A methionine flanked by two prolines marks the binding site on the target, an addiction module antidote protein of the HigA family from Leptolyngbyaceae. The binder is a nanobody of 123 residues. All structures and binding outcomes here are computer predictions, not measurements.

Target sequence: MTETRFNHLPLCDRPMPAAEVIKDMYMEDMSGAQLATAIDVSASTVSRMLNGKSALTPELAIKICAHIGGSPAVLMRIETEYRLAIAQLETDTSKIKPRELVTA

Starting nanobody: QVQLVETGGGLVQAGGSLRLSCVASGGTSSIIYIGWFRQAPGKERDFVAGIVWSSGIAYYQDSVKGRFTISRDNAKNTVYLQMNSLKPEDTAVYYCKARVLRGRSYSDSESVWGRGTLVTVSS

Folding the sequences together gives this model.
Amino acid sequence: MTETRFNHLPLCDRPMPAAEVIKDMYMEDMSGAQLATAIDVSASTVSRMLNGKSALTPELAIKICAHIGGSPAVLMRIETEYRLAIAQLETDTSKIKPRELVTA
Amino acid sequence: QVQLVETGGGLVQAGGSLRLSCVASGGTSSIIYIGWFRQAPGKERDFVAGIVWSSGIAYYQDSVKGRFTISRDNAKNTVYLQMNSLKPEDTAVYYCKARVLRGRSYSDSESVWGRGTLVTVSS
């Protein structure tokens, strides 16, 4: 997902995808290609996730954390908040009415 | 333009506690992440804990989880690292790092590092 959809927000309020957290966790001394090799996943799969072209999946999060440590659950929380922020900008709910509770 | 200053380091006995502070100034509206890293003598710099600025979600290296807590005070542009149950293995220079967006893409971000604060844990 591109950052342009959040241009209306101050930079510090923009949501952050899990990919940016992962980049910090494996530090500058490991490349995305090295990560892909270490977890036996194609380089293109890792590259697409790190560059925002695909979402972090639970399976990929588990494999990454098995190698670099950390919590797959926390990474998925970060990714979910990011994806929800995108979806909230793009989803029109104006024609959806709250369910009415029937009273006597 | 963003500048980071760490404080709170010092000498403490094993089992003790310290609280580190990272105060950000300049261009702080561009910060998307602040984290703590540490470098022990003869070792490479290693990740300790980080916090996503917008959501406040914290994440930790396995060796410190349950003992260290990262938190933020956005009004003061400050991130804290509460370090409990300290061990001699925690002895290091602790650095804070900010990721700063310069434009619309995360590829246009830069990392800004503080000067570090020394933590020494004696047995």

Numbering runs sequentially along each chain, without an antibody scheme. The methionine is target M16, in a loop beside a helical surface bearing hydrophobic V21, M25 and I78 and acidic E20 and D24. Each step mutates the nanobody and is compared with the reference, the best design so far.

## Step 1: Positions 32 and 55

I32T+S55R changes a CDR1 isoleucine that grazes target L11 and M16, and a CDR2 serine that grazes target E81. The variant is a poorer predicted binder. Both new residues remain marginal, with no salt bridge from R55, while nanobody I57 loses its packing on target E81. An opposite charge nearby evidently does not guarantee pairing.

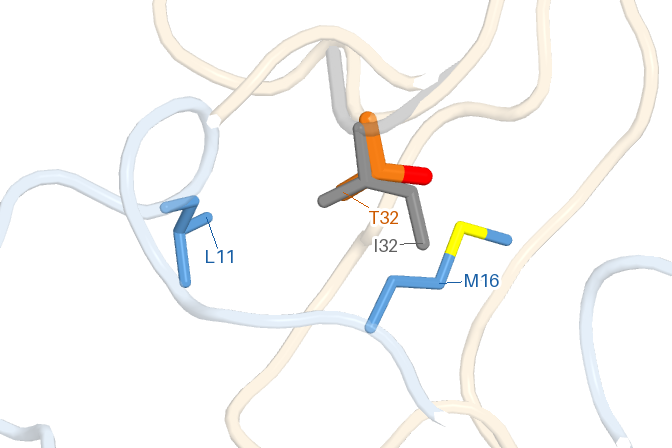
I32T beside target L11 and M16, with the old side chain in gray, the new one in orange and target residues in blue. In every panel, a dashed line is a polar contact in that particular model; the discussion ignores those that don't recur across predictions.

## Step 2: Position 104

R104K replaces a CDR3 arginine resting on target N7. The result is neither a better nor a poorer predicted binder, so the reference stands. The lysine only brushes target E3, N7 and R14, and nanobody K97 gains a salt bridge to target E28. The arginine's packing appears dispensable.

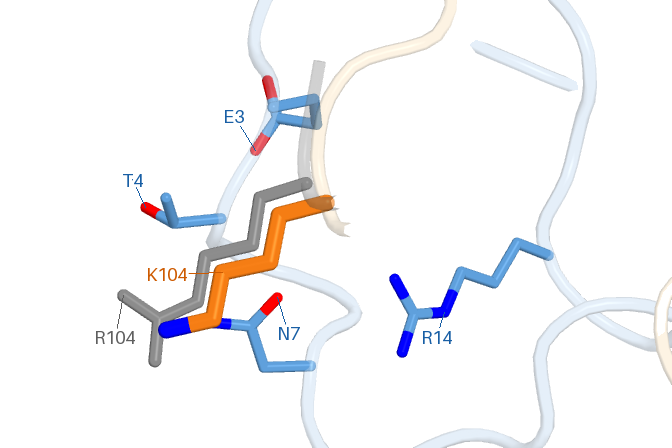
R104K with target E3, T4, N7 and R14.

## Step 3: Positions 28 and 57

In T28Y+I57V, the CDR1 threonine has no stable target contact, whereas the CDR2 isoleucine lies against target R77, I78 and E81. This pair makes a poorer predicted binder. Y28 finds no partner, and V57 no longer reaches E81. Losing a methyl group may thin the packing, although the tyrosine could also contribute.

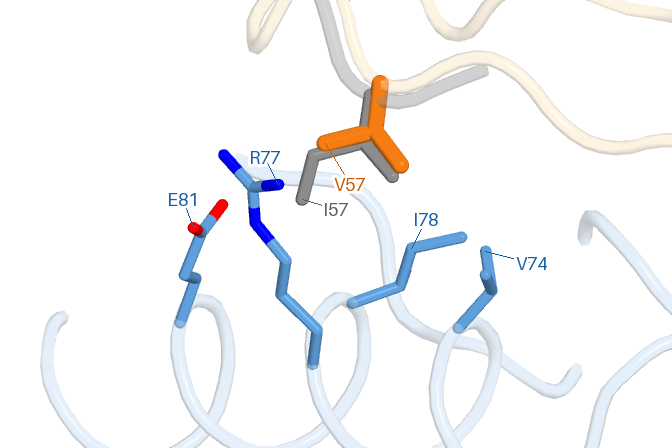
I57V with target V74, R77, I78 and E81.

## Step 4: Positions 30 and 57

S30G+I57F alters the same isoleucine and a CDR1 serine at the edge of target L11. A much poorer predicted binder results. F57 retains all three target neighbours and G30 still skims L11, so the contacts do not explain the drop. An awkward ring or a looser CDR1 could be responsible.

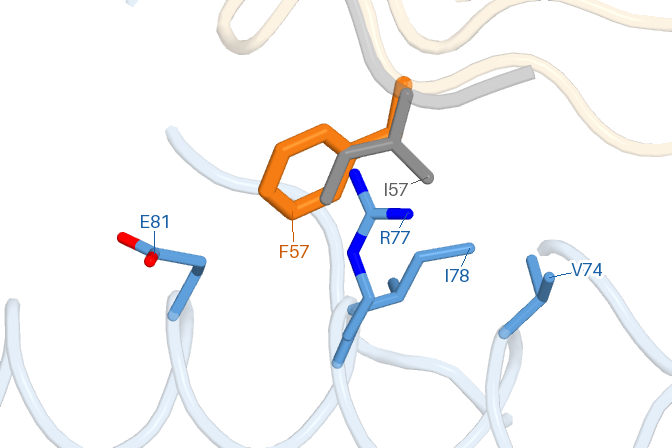
I57F with target V74, R77, I78 and E81.

## Step 5: Positions 52 and 101

V52Y+L101P replaces a CDR2 valine against target M16 and I78, and a CDR3 leucine against target L11. The design is a far poorer predicted binder. P101 keeps L11, but Y52 trades I78 for target V21. The nanobody shifts, and its S29 loses a backbone hydrogen bond to target C12. The ring may be too large, or proline may distort CDR3.

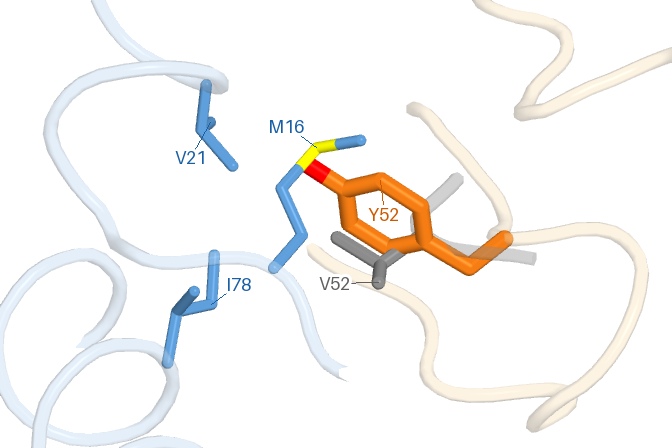
V52Y with target M16, V21 and I78.

## Step 6: Positions 32 and 59

I32A+Y59L shortens the isoleucine near target L11 and M16 and replaces a CDR2 tyrosine lying on target V21, M25 and I78. The outcome is a better predicted binder, which becomes the reference. A32 just touches M16, while L59 packs on V21, I78 and now V74. Nanobody E44 also ceases to sit near like-charged target D29. Leucine plausibly fits this hydrophobic patch better, but neither mutation is tested alone.

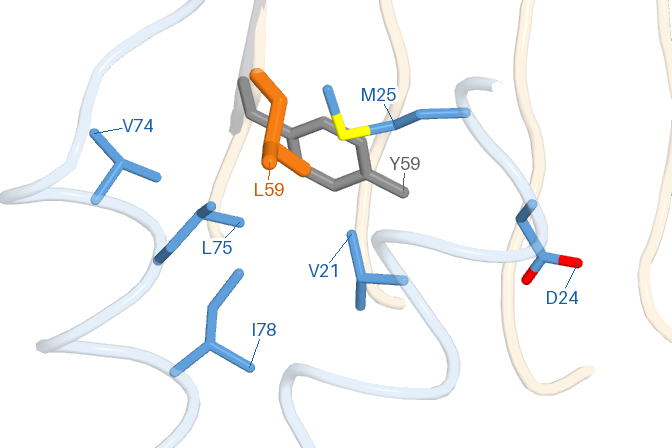
Y59L with target V21, D24, M25, V74, L75 and I78.

## Step 7: Positions 58 and 104

A58G+R104S changes a CDR2 alanine grazing target V74 and the arginine, which now hydrogen bonds to target N7 but lies near positive target R14. Together they give a better predicted binder, and both are carried forward. G58 stays peripheral. S104 packs on target T4 and forms a backbone hydrogen bond with target E3, while nanobody Y106 forms another with target M1. A small, neutral residue may relieve repulsion and let the target's N-terminus settle against CDR3, though the glycine's share is unknown.

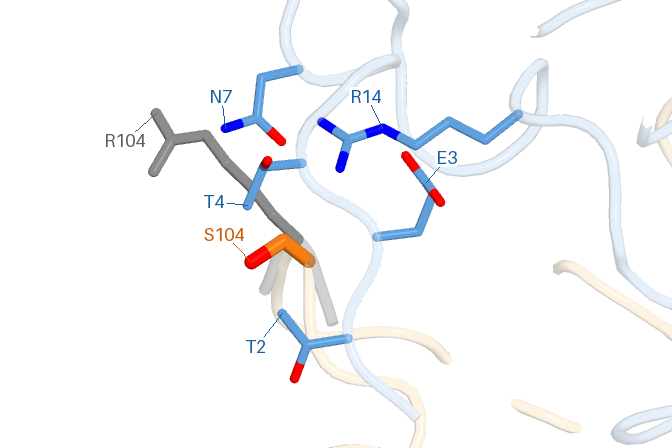
R104S with target T2, E3, T4, N7 and R14.

## Step 8: Positions 29 and 105

S29M+S105T involves the CDR1 serine bonded to the backbone of target C12 and a CDR3 serine brushing target M1 and T2. The variant is about as good a predicted binder as the reference and is not retained. M29 keeps the backbone bond and adds packing on target P10 and C12. T105 skims target E3, and nanobody S104 loses its N-terminal contacts. Gains and losses may cancel.

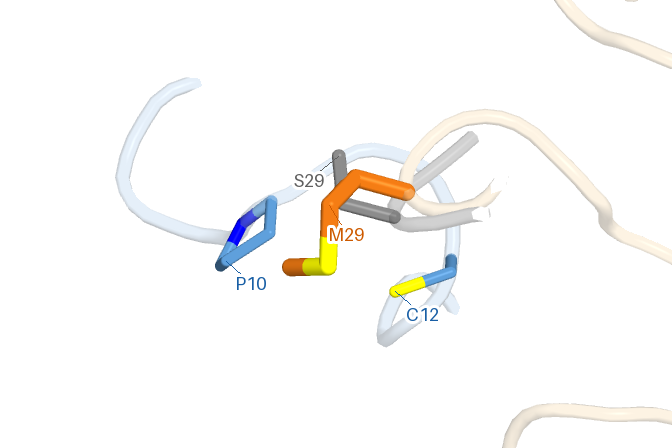
S29M with target P10 and C12.

## Step 9: Positions 104 and 106

S104G+Y106E removes the serine holding target E3 and T4, and a CDR3 tyrosine that packs on target M1, P17 and E20 and hydrogen bonds to the backbones of M1 and P15. This is a much poorer predicted binder. G104 bonds to target R14 instead, and E106 makes only glancing contacts. Replacing a broad ring with a negative charge near E20 is a likely cost, possibly compounded by glycine's flexibility.

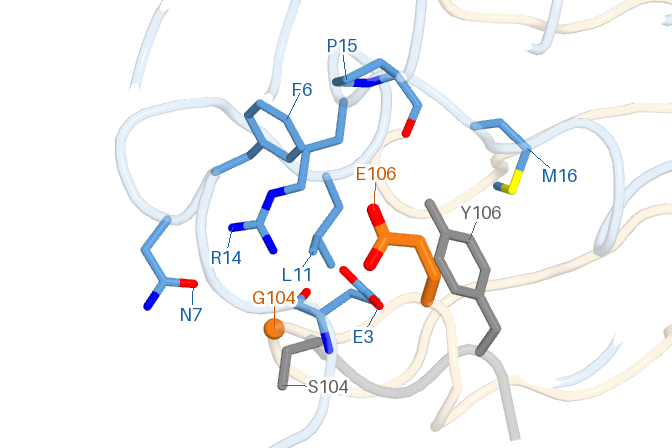
Y106E and S104G with target E3, F6, N7, L11, R14, P15 and M16.

## Step 10: Position 33

Y33F removes the hydroxyl from a CDR1 ring packed on target M16 and D24. The mutation yields a better predicted binder and sets a new reference. F33 additionally reaches target V21, and nanobody A32 now packs on M16. The gain comes despite the loss of two polar links, from nanobody K97 to target D24 and from nanobody Y106 to target P15. The hydroxyl was probably ill suited to these largely nonpolar surroundings.

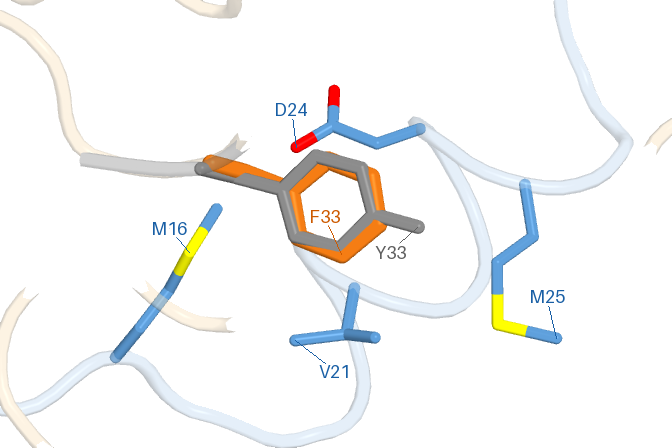
Y33F with target M16, V21, D24 and M25.

## Step 11: Positions 59 and 104

L59Y+S104R restores two starting residues, replacing the leucine on target V21, M25, V74 and I78 and the serine on target E3 and T4. The reversion is a far poorer predicted binder. Y59 hydrogen bonds to the backbones of target G69 and S71 but abandons V21 and I78. R104 rests on target T2, and both backbone bonds to E3 and M1 disappear. The new hydrogen bonds apparently cannot make up for these losses.

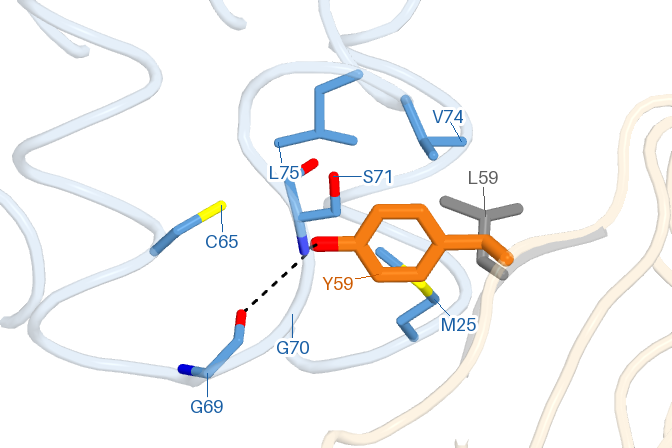
L59Y with target M25, C65, G69, G70, S71, V74 and L75.

## Step 12: Positions 32 and 57

A32V+I57W enlarges the alanine on target M16 and the isoleucine on target R77 and I78. Against the reference, it is a poorer predicted binder. V32 keeps M16, and W57 adds packing and a hydrogen bond to target E81. However, nanobody F33 loses target V21 and nanobody V52 loses I78, suggesting that added bulk disturbs the central packing.

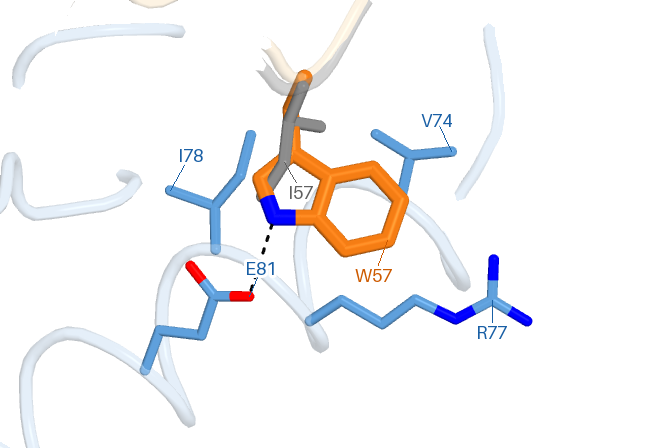
I57W with target V74, R77, I78 and E81.

## Step 13: Positions 31 and 52

I31L+V52F changes a CDR1 isoleucine just touching target C12 and the valine on target M16 and I78. What emerges is a much poorer predicted binder. L31 has no lasting contact. F52 adds target V21, but nanobody S54 and D62 lose their hydrogen bonds to target R14 and G70. As with tyrosine, a ring here may push neighbours out of place, though both rings come with a second mutation.

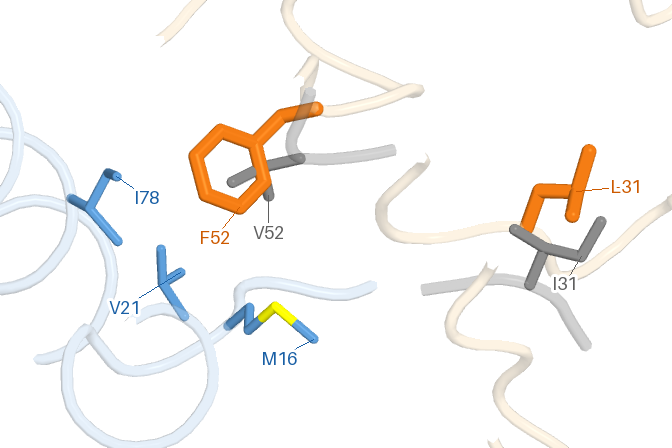
V52F and I31L with target M16, V21 and I78.

## Step 14: Position 101

L101F substitutes an aromatic ring for the leucine on target L11. The change makes a poorer predicted binder. F101 still meets L11, but nanobody S104 loses target E3 and T4, and nanobody Y106 its packing on target M1. The ring seems to rearrange CDR3 at the expense of the N-terminal contacts.

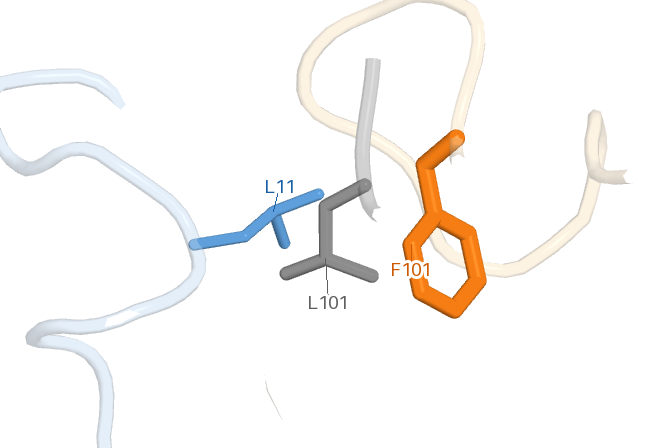
L101F with target L11.

## Step 15: Position 31

I31T puts a polar residue in place of the isoleucine bordering target C12. The nanobody is then a poorer predicted binder. T31 is equally marginal, yet CDR3 loses its backbone bonds to target E3 and M1. Local contacts offer no explanation; isoleucine may support the loops indirectly.

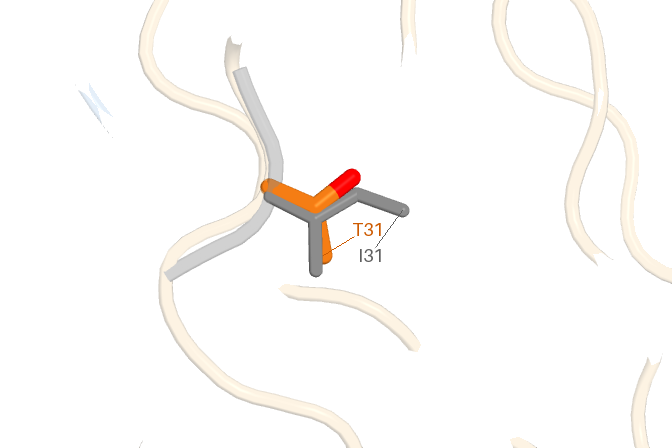
I31T, with no target residue close enough to be drawn.

## Step 16: Position 54

S54A alters a CDR2 serine that packs on target D13 and hydrogen bonds to the backbone of target R14. It gives a comparable predicted binder, leaving the reference in place. Alanine keeps the packing but loses the bond, which probably adds little because water can satisfy the same groups.

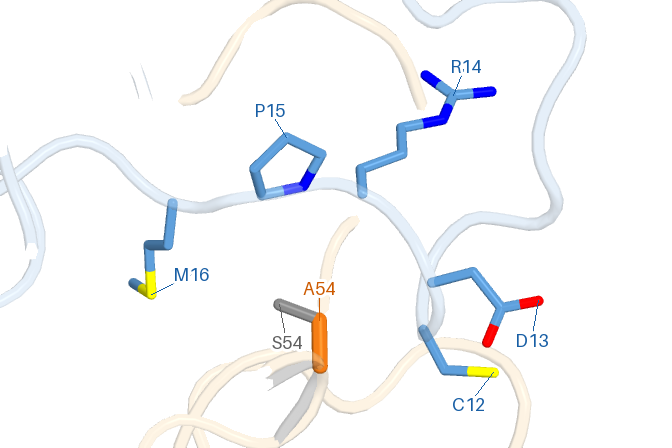
S54A with target C12, D13, R14, P15 and M16.

## Step 17: Positions 55 and 106

S55D+Y106L changes the serine near target E81 and the tyrosine on target M1, P17 and E20. The combination is a far poorer predicted binder. D55 makes no stable contact, and L106 packs on target M16 and P17 but gives up M1 and E20. Leucine may be too small to span this surface, while aspartate may be repelled by E81.

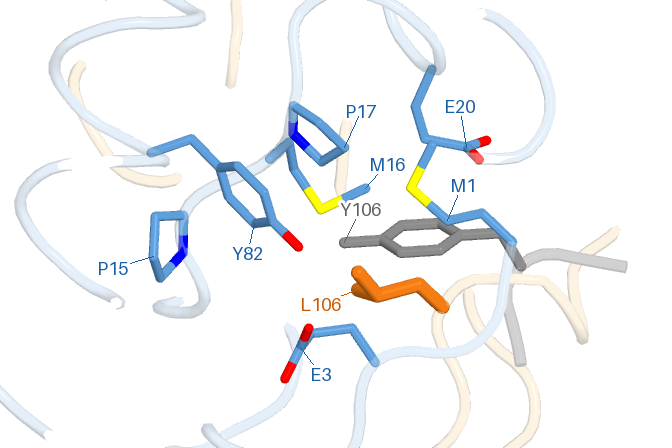
Y106L with target M1, E3, P15, M16, P17, E20 and Y82.

## Step 18: Position 99

R99E reverses the charge of a CDR3 arginine that forms salt bridges with target E20 and D24. A poorer predicted binder follows. E99 still packs on D24 but now faces the negative charges of target D24 and E28. Repulsion in place of attraction is the likely cause.

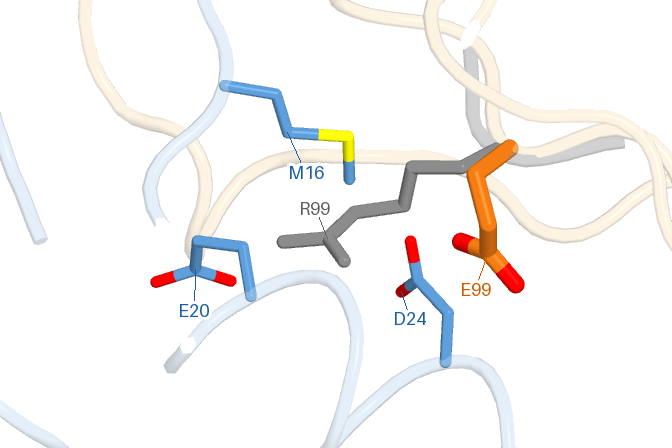
R99E with target M16, E20 and D24.

## What the predictions favor

The best design is the reference from step 10, carrying I32A+Y33F+A58G+Y59L+R104S. It is a much better predicted binder than the starting nanobody, and its interface is modelled with confidence.

Final nanobody: QVQLVETGGGLVQAGGSLRLSCVASGGTSSIAFIGWFRQAPGKERDFVAGIVWSSGIGLYQDSVKGRFTISRDNAKNTVYLQMNSLKPEDTAVYYCKARVLRGSSYSDSESVWGRGTLVTVSS

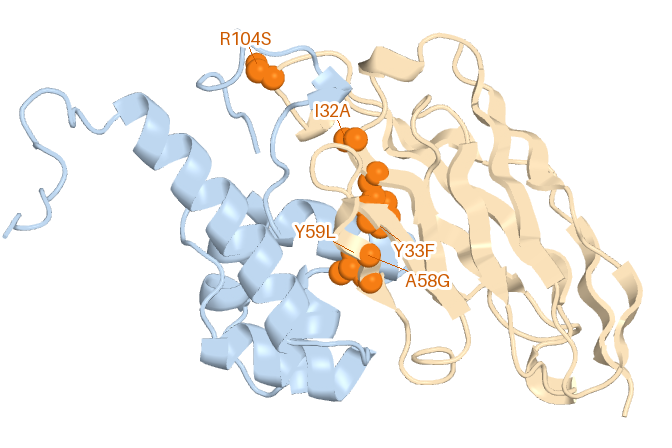
The final complex, with the target in pale blue, the nanobody in pale orange and side chains that differ from the start as orange spheres.

The predictions favor closely fitted hydrophobic side chains over target M16, V21, M25, V74 and I78. On the nanobody, these are phenylalanine at 33, valine at 52, isoleucine at 57 and leucine at 59, with a small alanine at 32 and framework F37 and F47 against target M25. The acidic target residues E20, D24 and E28 are matched by positive nanobody R99 and K97. The target's N-terminus pairs with the CDR3 backbone when the nanobody has a small serine at 104 and a tyrosine at 106. Leucine at nanobody 101 suits target L11, and isoleucine at 31 is worth keeping despite its slight contact.

Single mutations argue against a ring hydroxyl at nanobody position 33, a negative charge at 99, phenylalanine at 101 and threonine at 31. Paired mutations, with less certainty, argue against aromatic rings at 52, 57 and 59, charges at 55, and replacing the tyrosine at 106. Positions 29, 54 and 105 appear more tolerant. Overall, the predictions favor a snug hydrophobic centre and complementary charge over extra bulk or additional hydrogen bonds at the rim.